The target was a bacterial GntR family transcriptional regulator: MKLMQNSGVPIYQQIADSFKTDILAGRYEQGEFLPSIRGLAKDLKISVITTMKAYEQLADEGLITAAQGKGFYVNAQDSEMIKEQHLRKVEESLTDAIAAAEVAGISNDELKGMLEALLEVDK

The starting binder was a nanobody: QLQLVESGGGLVQAGGSLRLSCTASGSISAAGWFRQGPGKEREFVASIGRSGGLTDYVDSVKGRFTISRDNAKNTLYLQMNSLKSEDTAVYYCAAGAADDTLDLLHWGKGTRVTVSS

Predicted starting complex, target first:
Amino acid sequence: MKLMQNSGVPIYQQIADSFKTDILAGRYEQGEFLPSIRGLAKDLKISVITTMKAYEQLADEGLITAAQGKGFYVNAQDSEMIKEQHLRKVEESLTDAIAAAEVAGISNDELKGMLEALLEVDK
Amino acid sequence: QLQLVESGGGLVQAGGSLRLSCTASGSISAAGWFRQGPGKEREFVASIGRSGGLTDYVDSVKGRFTISRDNAKNTLYLQMNSLKSEDTAVYYCAAGAADDTLDLLHWGKGTRVTVSS
């Protein structure tokens, strides 16, 4: 994961958000352990305190569970949470495309045509 | 603005015990103890989550040191038993503020622990 020092988002929040995205995208199986707090802190060159704060937030949100002496494992995910995450990502991507089209002078009809063409390529 | 004040350091004979305290001026989130020995870099000793249920220790202190906290008093503790000469260091507490929207660690000024043979 890539951390941004001057993004206005705390480092612990960036770590938590990155793992949340990966968990809800299915990149971790139920019962799979996240990296150890000390190992992750070493790899990201940040404090153990910051890493622990991020993992506690994920646990508070119900995404992971602490197994004392073993670390944190990924919980079974709520299907509605997964659905909402995917819908939000689609919405964000479409919003970005609309903004880029405005800058490029692409009309709404042209943009719809581009989307229809892209949808046909995967067939 | 969060201030941390360590206390409880001193001179102790090898095999003895000390209890360090760290009192915060406000509520703290995840927190820990670090130490810096003579001629060495600061090293991690122990950490504890906000609820007090999750702890971690450097291998050299496992079974001898116990980290704990009292959230009603905004205080972090380190019980140090079976002390060895290599435990001689300045001990620092570090914590994040509970409501901090920035990822800032706050550090105490340290308390000196000297273990004599």

The site was mostly helical. Target residues Val48, Ile49 and Met52 offered a hydrophobic surface, accompanied by the charged Arg38, Lys53 and Glu56, with Pro10, Ile11, Tyr12 and the strand residue Phe72 extending the patch. Numbering runs sequentially along each chain and follows no antibody scheme. All structures and effects on binding here are a prediction model's presumably reasonable guesses, and none was measured. Each mutant was compared with the parent sequence, meaning the best design up to that point.

The binder bearing p.Asp56Trp was predicted to stick to the target less well than the parent sequence. Binder Asp56, just past CDR2, had rested against target Arg38. The tryptophan could not be placed reliably, so its contacts offered no explanation, though a bulky ring may be a poor substitute for a small acid beside arginine.

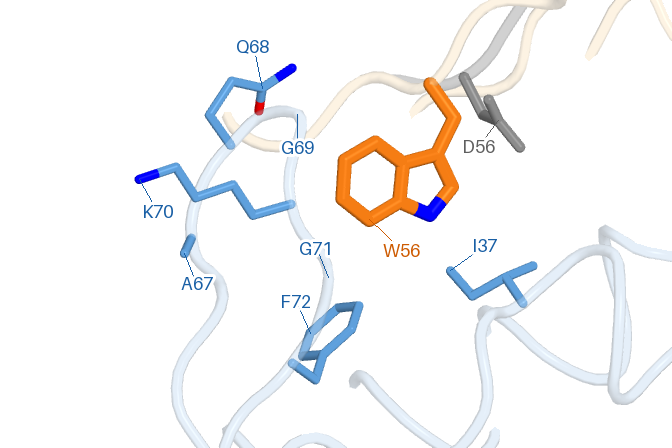
The p.Asp56Trp edit, with the old side chain gray, the new one orange, and target residues including Ile37, Gln68 and Phe72 blue. Each close-up shows one of several predicted models, with close polar atoms joined by dashes; the discussion ignores those that don't recur across predictions.

Were the binder to take on p.Ser29Asp, the expected result would be better binding. In CDR1, serine had simply touched target Lys53. Aspartate kept that contact and added a salt bridge, which apparently outweighed both the nearby negative charge of target Glu56 and a lost bridge between binder Arg50 and target Asp60. The edit was carried forward.

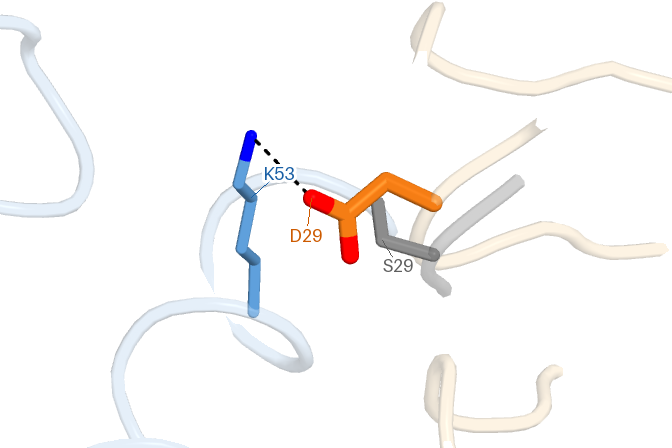
The p.Ser29Asp edit beside target Lys53.

The CDR3 edit p.Asp103Tyr appeared beneficial to predicted binding. Aspartate had contacted target Ile11 and Thr50 and hydrogen-bonded to the backbone of target Tyr12. Tyrosine instead lay against the target's Tyr12 and Lys53, whose ring and long carbon chain plausibly suited an aromatic partner. Among other shifts, binder Arg50 regained its salt bridge. This edit also joined the parent sequence.

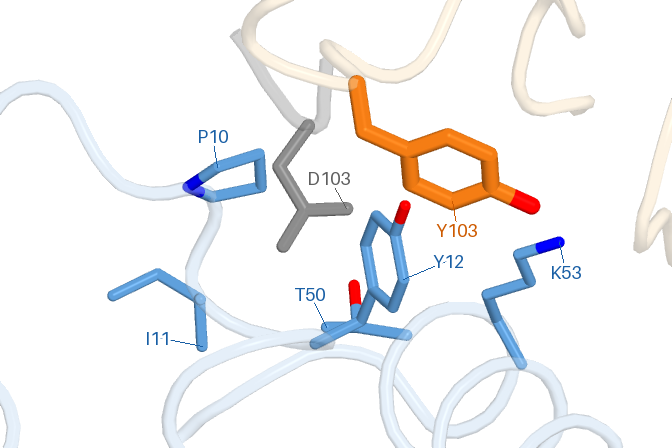
The p.Asp103Tyr edit among target Pro10, Ile11, Tyr12, Thr50 and Lys53.

The computed outcome of p.Leu54Ile was an essentially unchanged complex. At this CDR2 position, both isomers touched target Met52, Glu56 and Phe72, suggesting that the patch tolerated either branching pattern. The salt bridge from binder Arg50 disappeared at no evident cost, and leucine stayed.

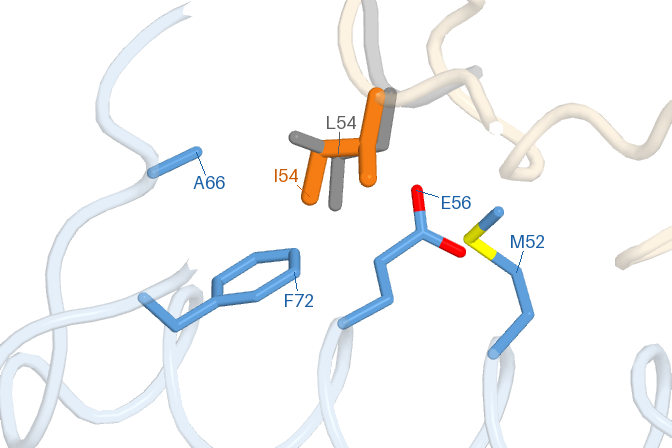
The p.Leu54Ile edit with target Met52, Glu56, Ala66 and Phe72.

With p.Tyr103Leu/p.Leu105Tyr, the binder was predicted to hold the target far more weakly than the parent sequence did. Leu103 still reached target Tyr12 and Lys53. At 105, where leucine had leaned on target Ile49, tyrosine contacted both Ile49 and Thr50 and hydrogen-bonded to their backbone. Yet binder Arg50, Asp56 and Leu102 all lost contacts. Removing one ring or accommodating the other may have disturbed the wider fit.

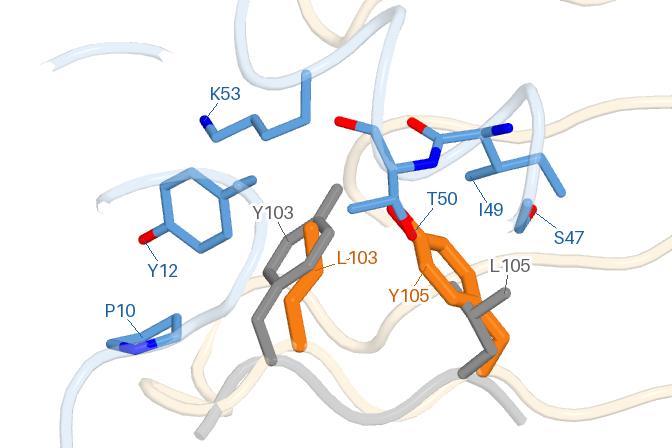
The p.Tyr103Leu/p.Leu105Tyr edits with target residues including Tyr12, Ile49, Thr50 and Lys53.

Adopting p.Leu102Phe/p.Leu105Gly would be expected to weaken binding. Binder Leu102 had touched target Gly8, whereas phenylalanine reached target Gln5 and Ile11 and made a backbone hydrogen bond to target Thr50. Gly105 gave up leucine's hold on target Ile49 and found no lasting replacement. Uncovering that hydrophobic residue was a plausible cost, although the two edits were not separated.

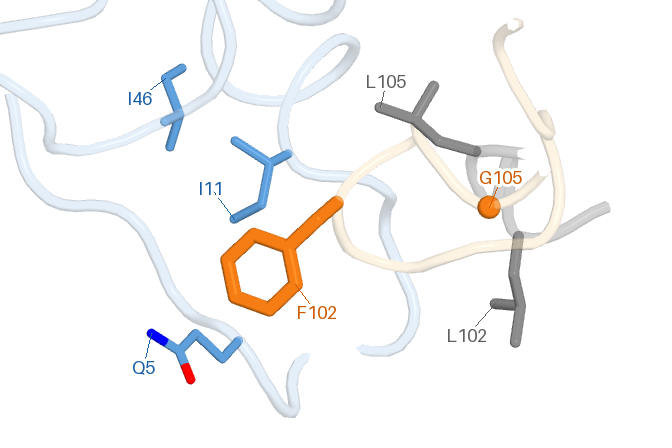
The p.Leu102Phe/p.Leu105Gly edits near target Gln5, Ile11 and Ile46, with the old binder overlaid on the new pose.

In the model, p.Ser51Asp/p.Tyr103Ser appeared highly detrimental to binding. Binder Ser51 in CDR2 had hydrogen-bonded to target Glu56 through both backbone and side chain, and aspartate replaced those bonds with a meeting of like charges. Ser103 touched target Ile11 and bonded to the backbone of target Tyr12, but gave up the ring's packing against Tyr12 and Lys53. Either change could have hurt.

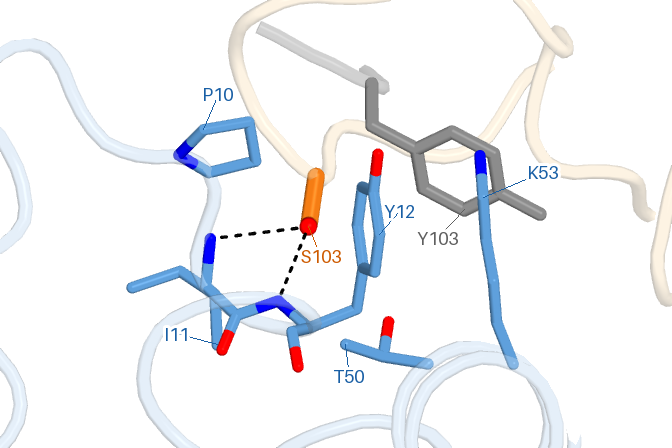
The p.Tyr103Ser edit among target Pro10, Ile11, Tyr12, Thr50 and Lys53.

The predicted outcome of p.Leu54His/p.Thr101Val was a less stable complex. Where leucine had spanned target Met52, Glu56 and Phe72, the more polar histidine kept only Phe72, and binder Ser51 lost its backbone hydrogen bond. Binder position 101 merely grazed target Pro10 with either residue, making histidine the likelier, though unproven, cause.

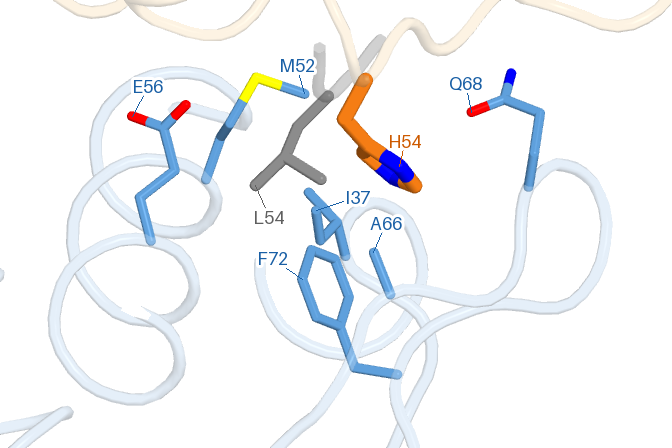
The p.Leu54His edit with target residues including Met52, Glu56 and Phe72.

The mutant carrying p.Asp56Tyr bound less well than the parent sequence in the prediction. Binder Asp56 by now formed a salt bridge with target Arg38, and tyrosine preserved the contact without the charge pairing. Binder Phe44 also parted from that arginine, while binder Ser51 and Leu54 each lost a contact. New packing between binder Ser47 and target Met52 apparently did not compensate.

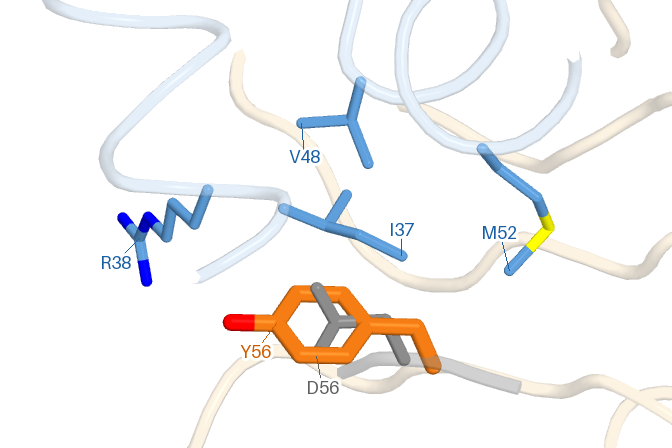
The p.Asp56Tyr edit with target Ile37, Arg38, Val48 and Met52.

Were the binder to acquire p.Gly49Arg, the predicted result would be a large loss of binding. This CDR2 glycine had only brushed target Met52 and Glu56. Arginine lay against Glu56, but binder Arg50 and Ser51 both lost their backbone hydrogen bonds to it, and the bridge to target Asp60 went too. Despite its attractive charge, the long side chain probably pushed the loop out of position.

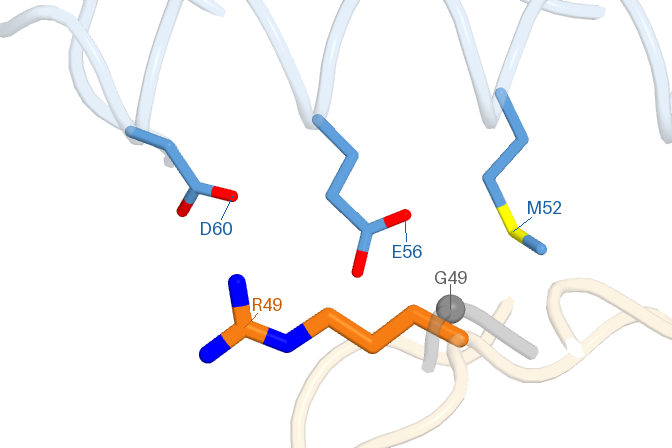
The p.Gly49Arg edit near target Met52, Glu56 and Asp60.

The edit p.Gly32Ser, just after CDR1, looked detrimental to modelled binding. Serine made fuller contact with target Ile49 than glycine had, but the binder's framework residue Phe34 lost its own contact there, and binder Arg50 and Asp56 lost interactions farther away. Even a small side chain may have crowded this spot.

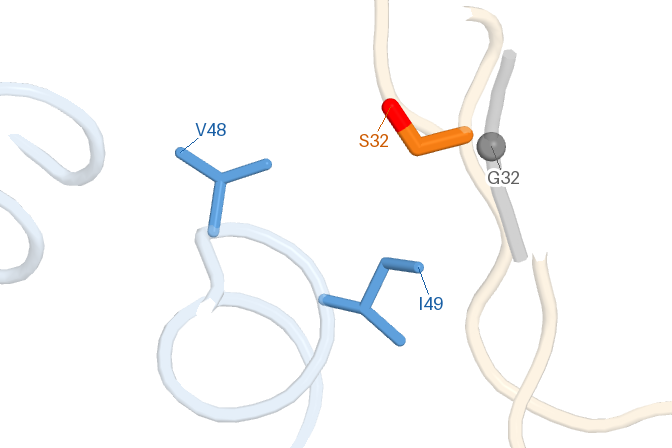
The p.Gly32Ser edit beside target Val48 and Ile49.

The computed effect of p.Ser47Gly/p.Gly96Leu was to stabilize the complex. In CDR3, Gly96 had scarcely reached target Ile49, while leucine settled against both Ile49 and Lys53. Binder position 47, just before CDR2, made only glancing contacts either way. Binder Tyr103 traded target Lys53 for Pro10, and binder Leu54 gained target Ile37. Leucine probably filled a hydrophobic gap, though trimming position 47 may also have helped. Both edits entered the parent sequence.

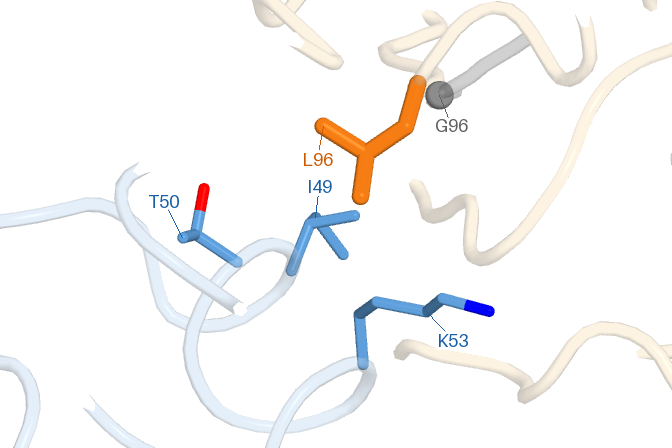
The p.Gly96Leu edit with target Ile49, Thr50 and Lys53.

The binder bearing p.Asp29Ile/p.Arg50Lys was predicted to stick far less well than this new parent sequence. Ile29 still touched target Lys53 but could not form a salt bridge. Lys50 preserved arginine's backbone hydrogen bond to target Glu56, although binder Ser51 lost its side-chain bond. The missing charge at 29 seemed the stronger suspect, but neither edit was tested alone.

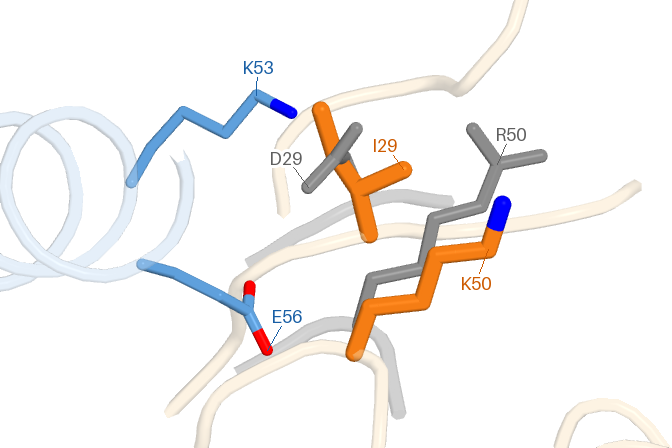
The p.Asp29Ile/p.Arg50Lys edits with target Lys53 and Glu56.

Taking on p.Gly32Asp would be expected to weaken binding severely. Glycine had sat at the edge of contact with target Ile49, and the aspartate's placement was too uncertain to interpret. Together with the serine mutant, this suggested little room at binder position 32, with a charge beside a hydrophobic surface perhaps adding to the penalty.

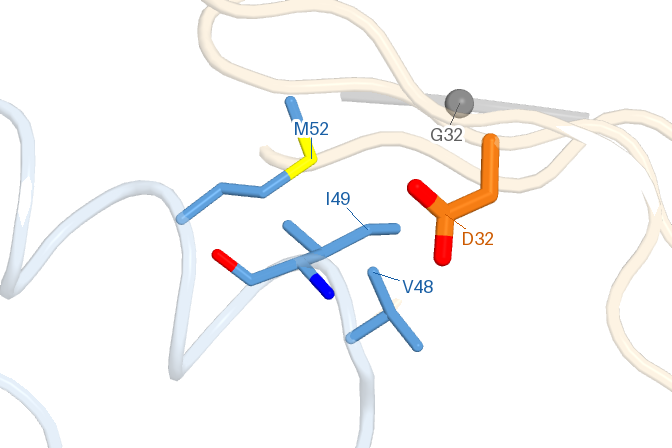
The p.Gly32Asp edit near target Val48, Ile49 and Met52.

The pair p.Arg50Gly/p.Asp56Tyr appeared inconsequential for predicted binding. Gly50 kept the backbone hydrogen bond to target Glu56, which needed no side chain. Binder positions 56 and 59 both lost salt bridges to target Arg38, but Tyr56 now spread across target Ile37, Arg38, Val48 and Met52. That broader packing might explain why tyrosine was tolerated this time, whether Gly50 or the changed parent sequence allowed it. Neither edit was kept.

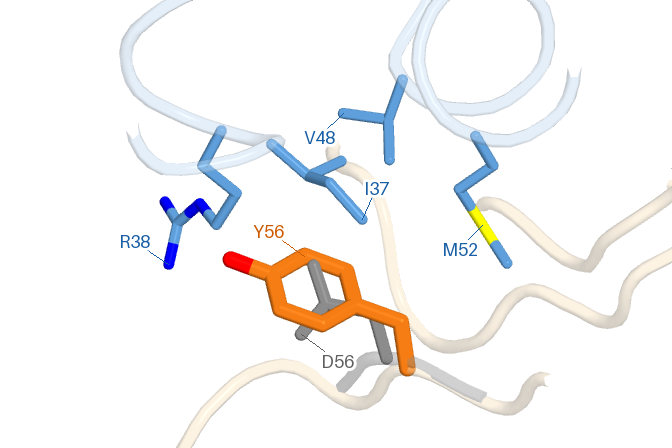
The p.Asp56Tyr edit of this pair, with target Ile37, Arg38, Val48 and Met52.

The modelled outcome of p.Leu54Ile, now in the updated parent sequence, was a complex about as stable as before. Isoleucine retained target Glu56 and Phe72 while dropping leucine's contacts with target Ile37 and Met52. The contacts did not explain why this cost so little. Leucine again remained.

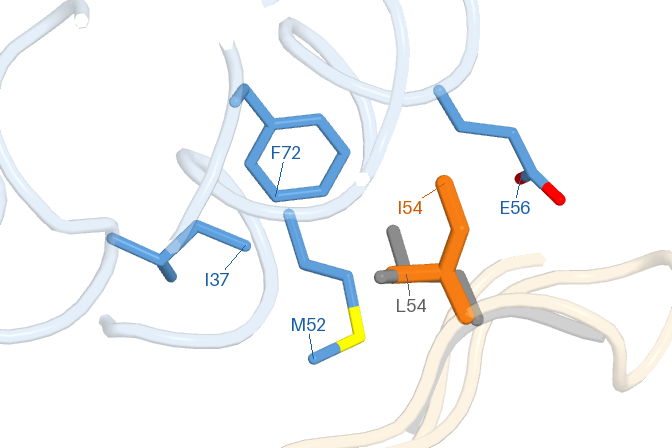
The p.Leu54Ile edit with target Ile37, Met52, Glu56 and Phe72.

With p.Asp29Trp/p.Tyr103Ser, the binder's predicted grip was far weaker than that of the parent sequence. Trp29 touched target Tyr12 and Lys53 but forfeited the salt bridge, while Ser103 kept target Tyr12 and lost Pro10. Binder Ser51, Leu54 and Leu102 shed contacts too. A ring at 29 apparently could not make up for losing both the acid there and the ring at 103.

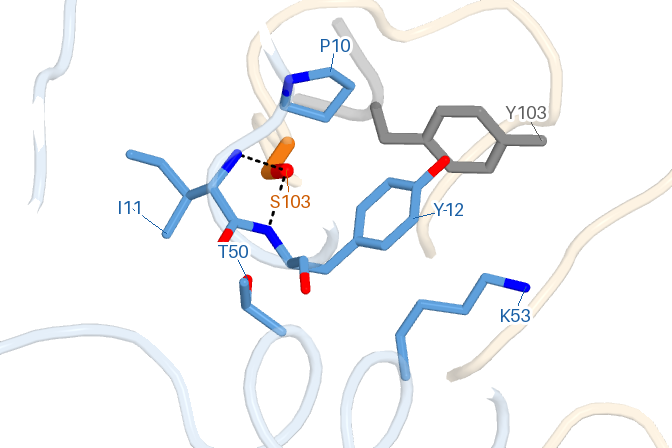
The p.Tyr103Ser edit of this pair, with target Pro10, Ile11, Tyr12, Thr50 and Lys53.

Were the binder to take on p.Ser51Lys, no real change in binding would be expected. Lysine kept the backbone hydrogen bond to target Glu56 and exchanged serine's side-chain bond for a salt bridge with target Asp60. It looked like an even trade along this acidic stretch, and serine was retained.

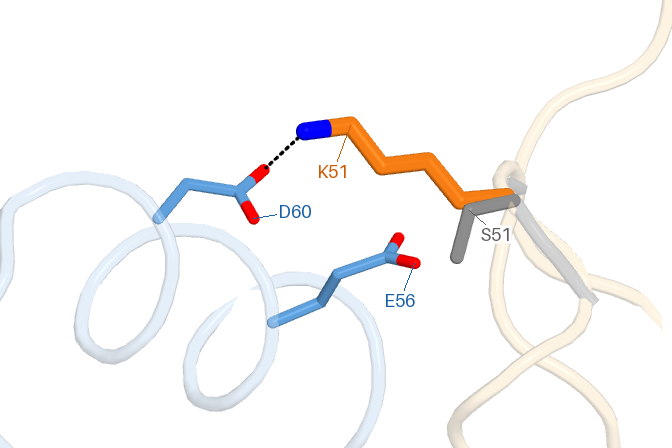
The p.Ser51Lys edit beside target Glu56 and Asp60.

The combination p.Gly47Ile/p.Leu96Glu appeared very harmful to computed binding. Isoleucine pressed against target Val48, Ile49 and Met52, where glycine had made little contact. Glu96 still touched target Ile49 and replaced leucine's packing against target Lys53 with a salt bridge. However, binder Asp56 lost its hold on target Arg38, and binder Leu54 left target Ile37. Bulk at 47 may have wedged the surfaces apart, or the acid may have been costly to bury.

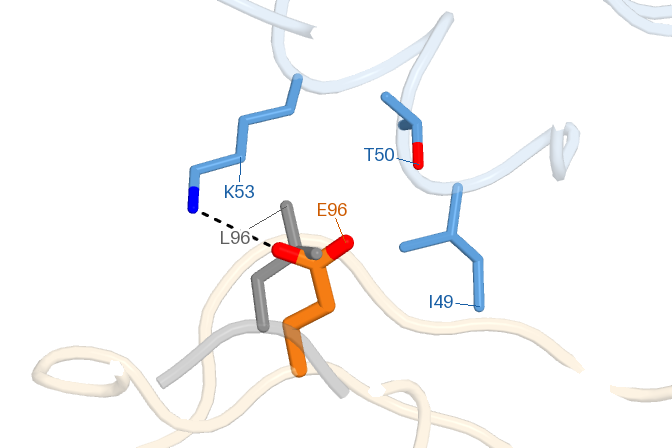
The p.Leu96Glu edit with target Ile49, Thr50 and Lys53.

The best design overall carried p.Ser29Asp/p.Ser47Gly/p.Gly96Leu/p.Asp103Tyr. It was predicted to bind far better than the starting nanobody, with a confidently modelled interface.

Its sequence was: QLQLVESGGGLVQAGGSLRLSCTASGSIDAAGWFRQGPGKEREFVAGIGRSGGLTDYVDSVKGRFTISRDNAKNTLYLQMNSLKSEDTAVYYCAALAADDTLYLLHWGKGTRVTVSS

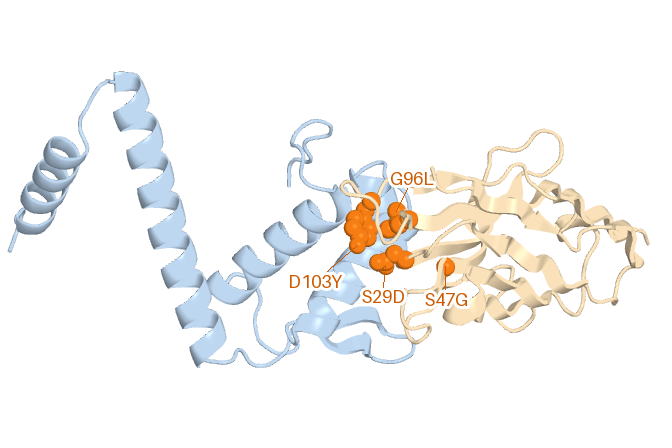
The final complex, with the target pale blue, the binder pale orange, and side chains that differ from the start as orange spheres.

Taken together, the predictions favored a binder that surrounded target Ile49 with hydrophobic side chains, here Phe34, Leu96 and Leu105. They also favored binder Tyr103 against target Tyr12, and leucine or isoleucine at binder position 54 against target Phe72. Around this packing, matching charges were preferred, most clearly binder Asp29 with target Lys53. Binder Asp56 and Asp59 paired with target Arg38, although a mutant with broad tyrosine packing at 56 did about as well. CDR2 held target Glu56 largely through its backbone, leaving some freedom in the side chains at binder positions 50 and 51.

The predictions argued against enlarging binder Gly32 or Gly49, or putting tryptophan at 56. With less certainty, because these edits came in pairs, they also disfavored acids at 51 or 96, bulk at 47, histidine at 54, and replacing Asp29, Tyr103 or Leu105. Several mutants gained contacts at the edited residue and still fell in predicted binding, so each new contact had to be weighed against what the rest of the interface gave up.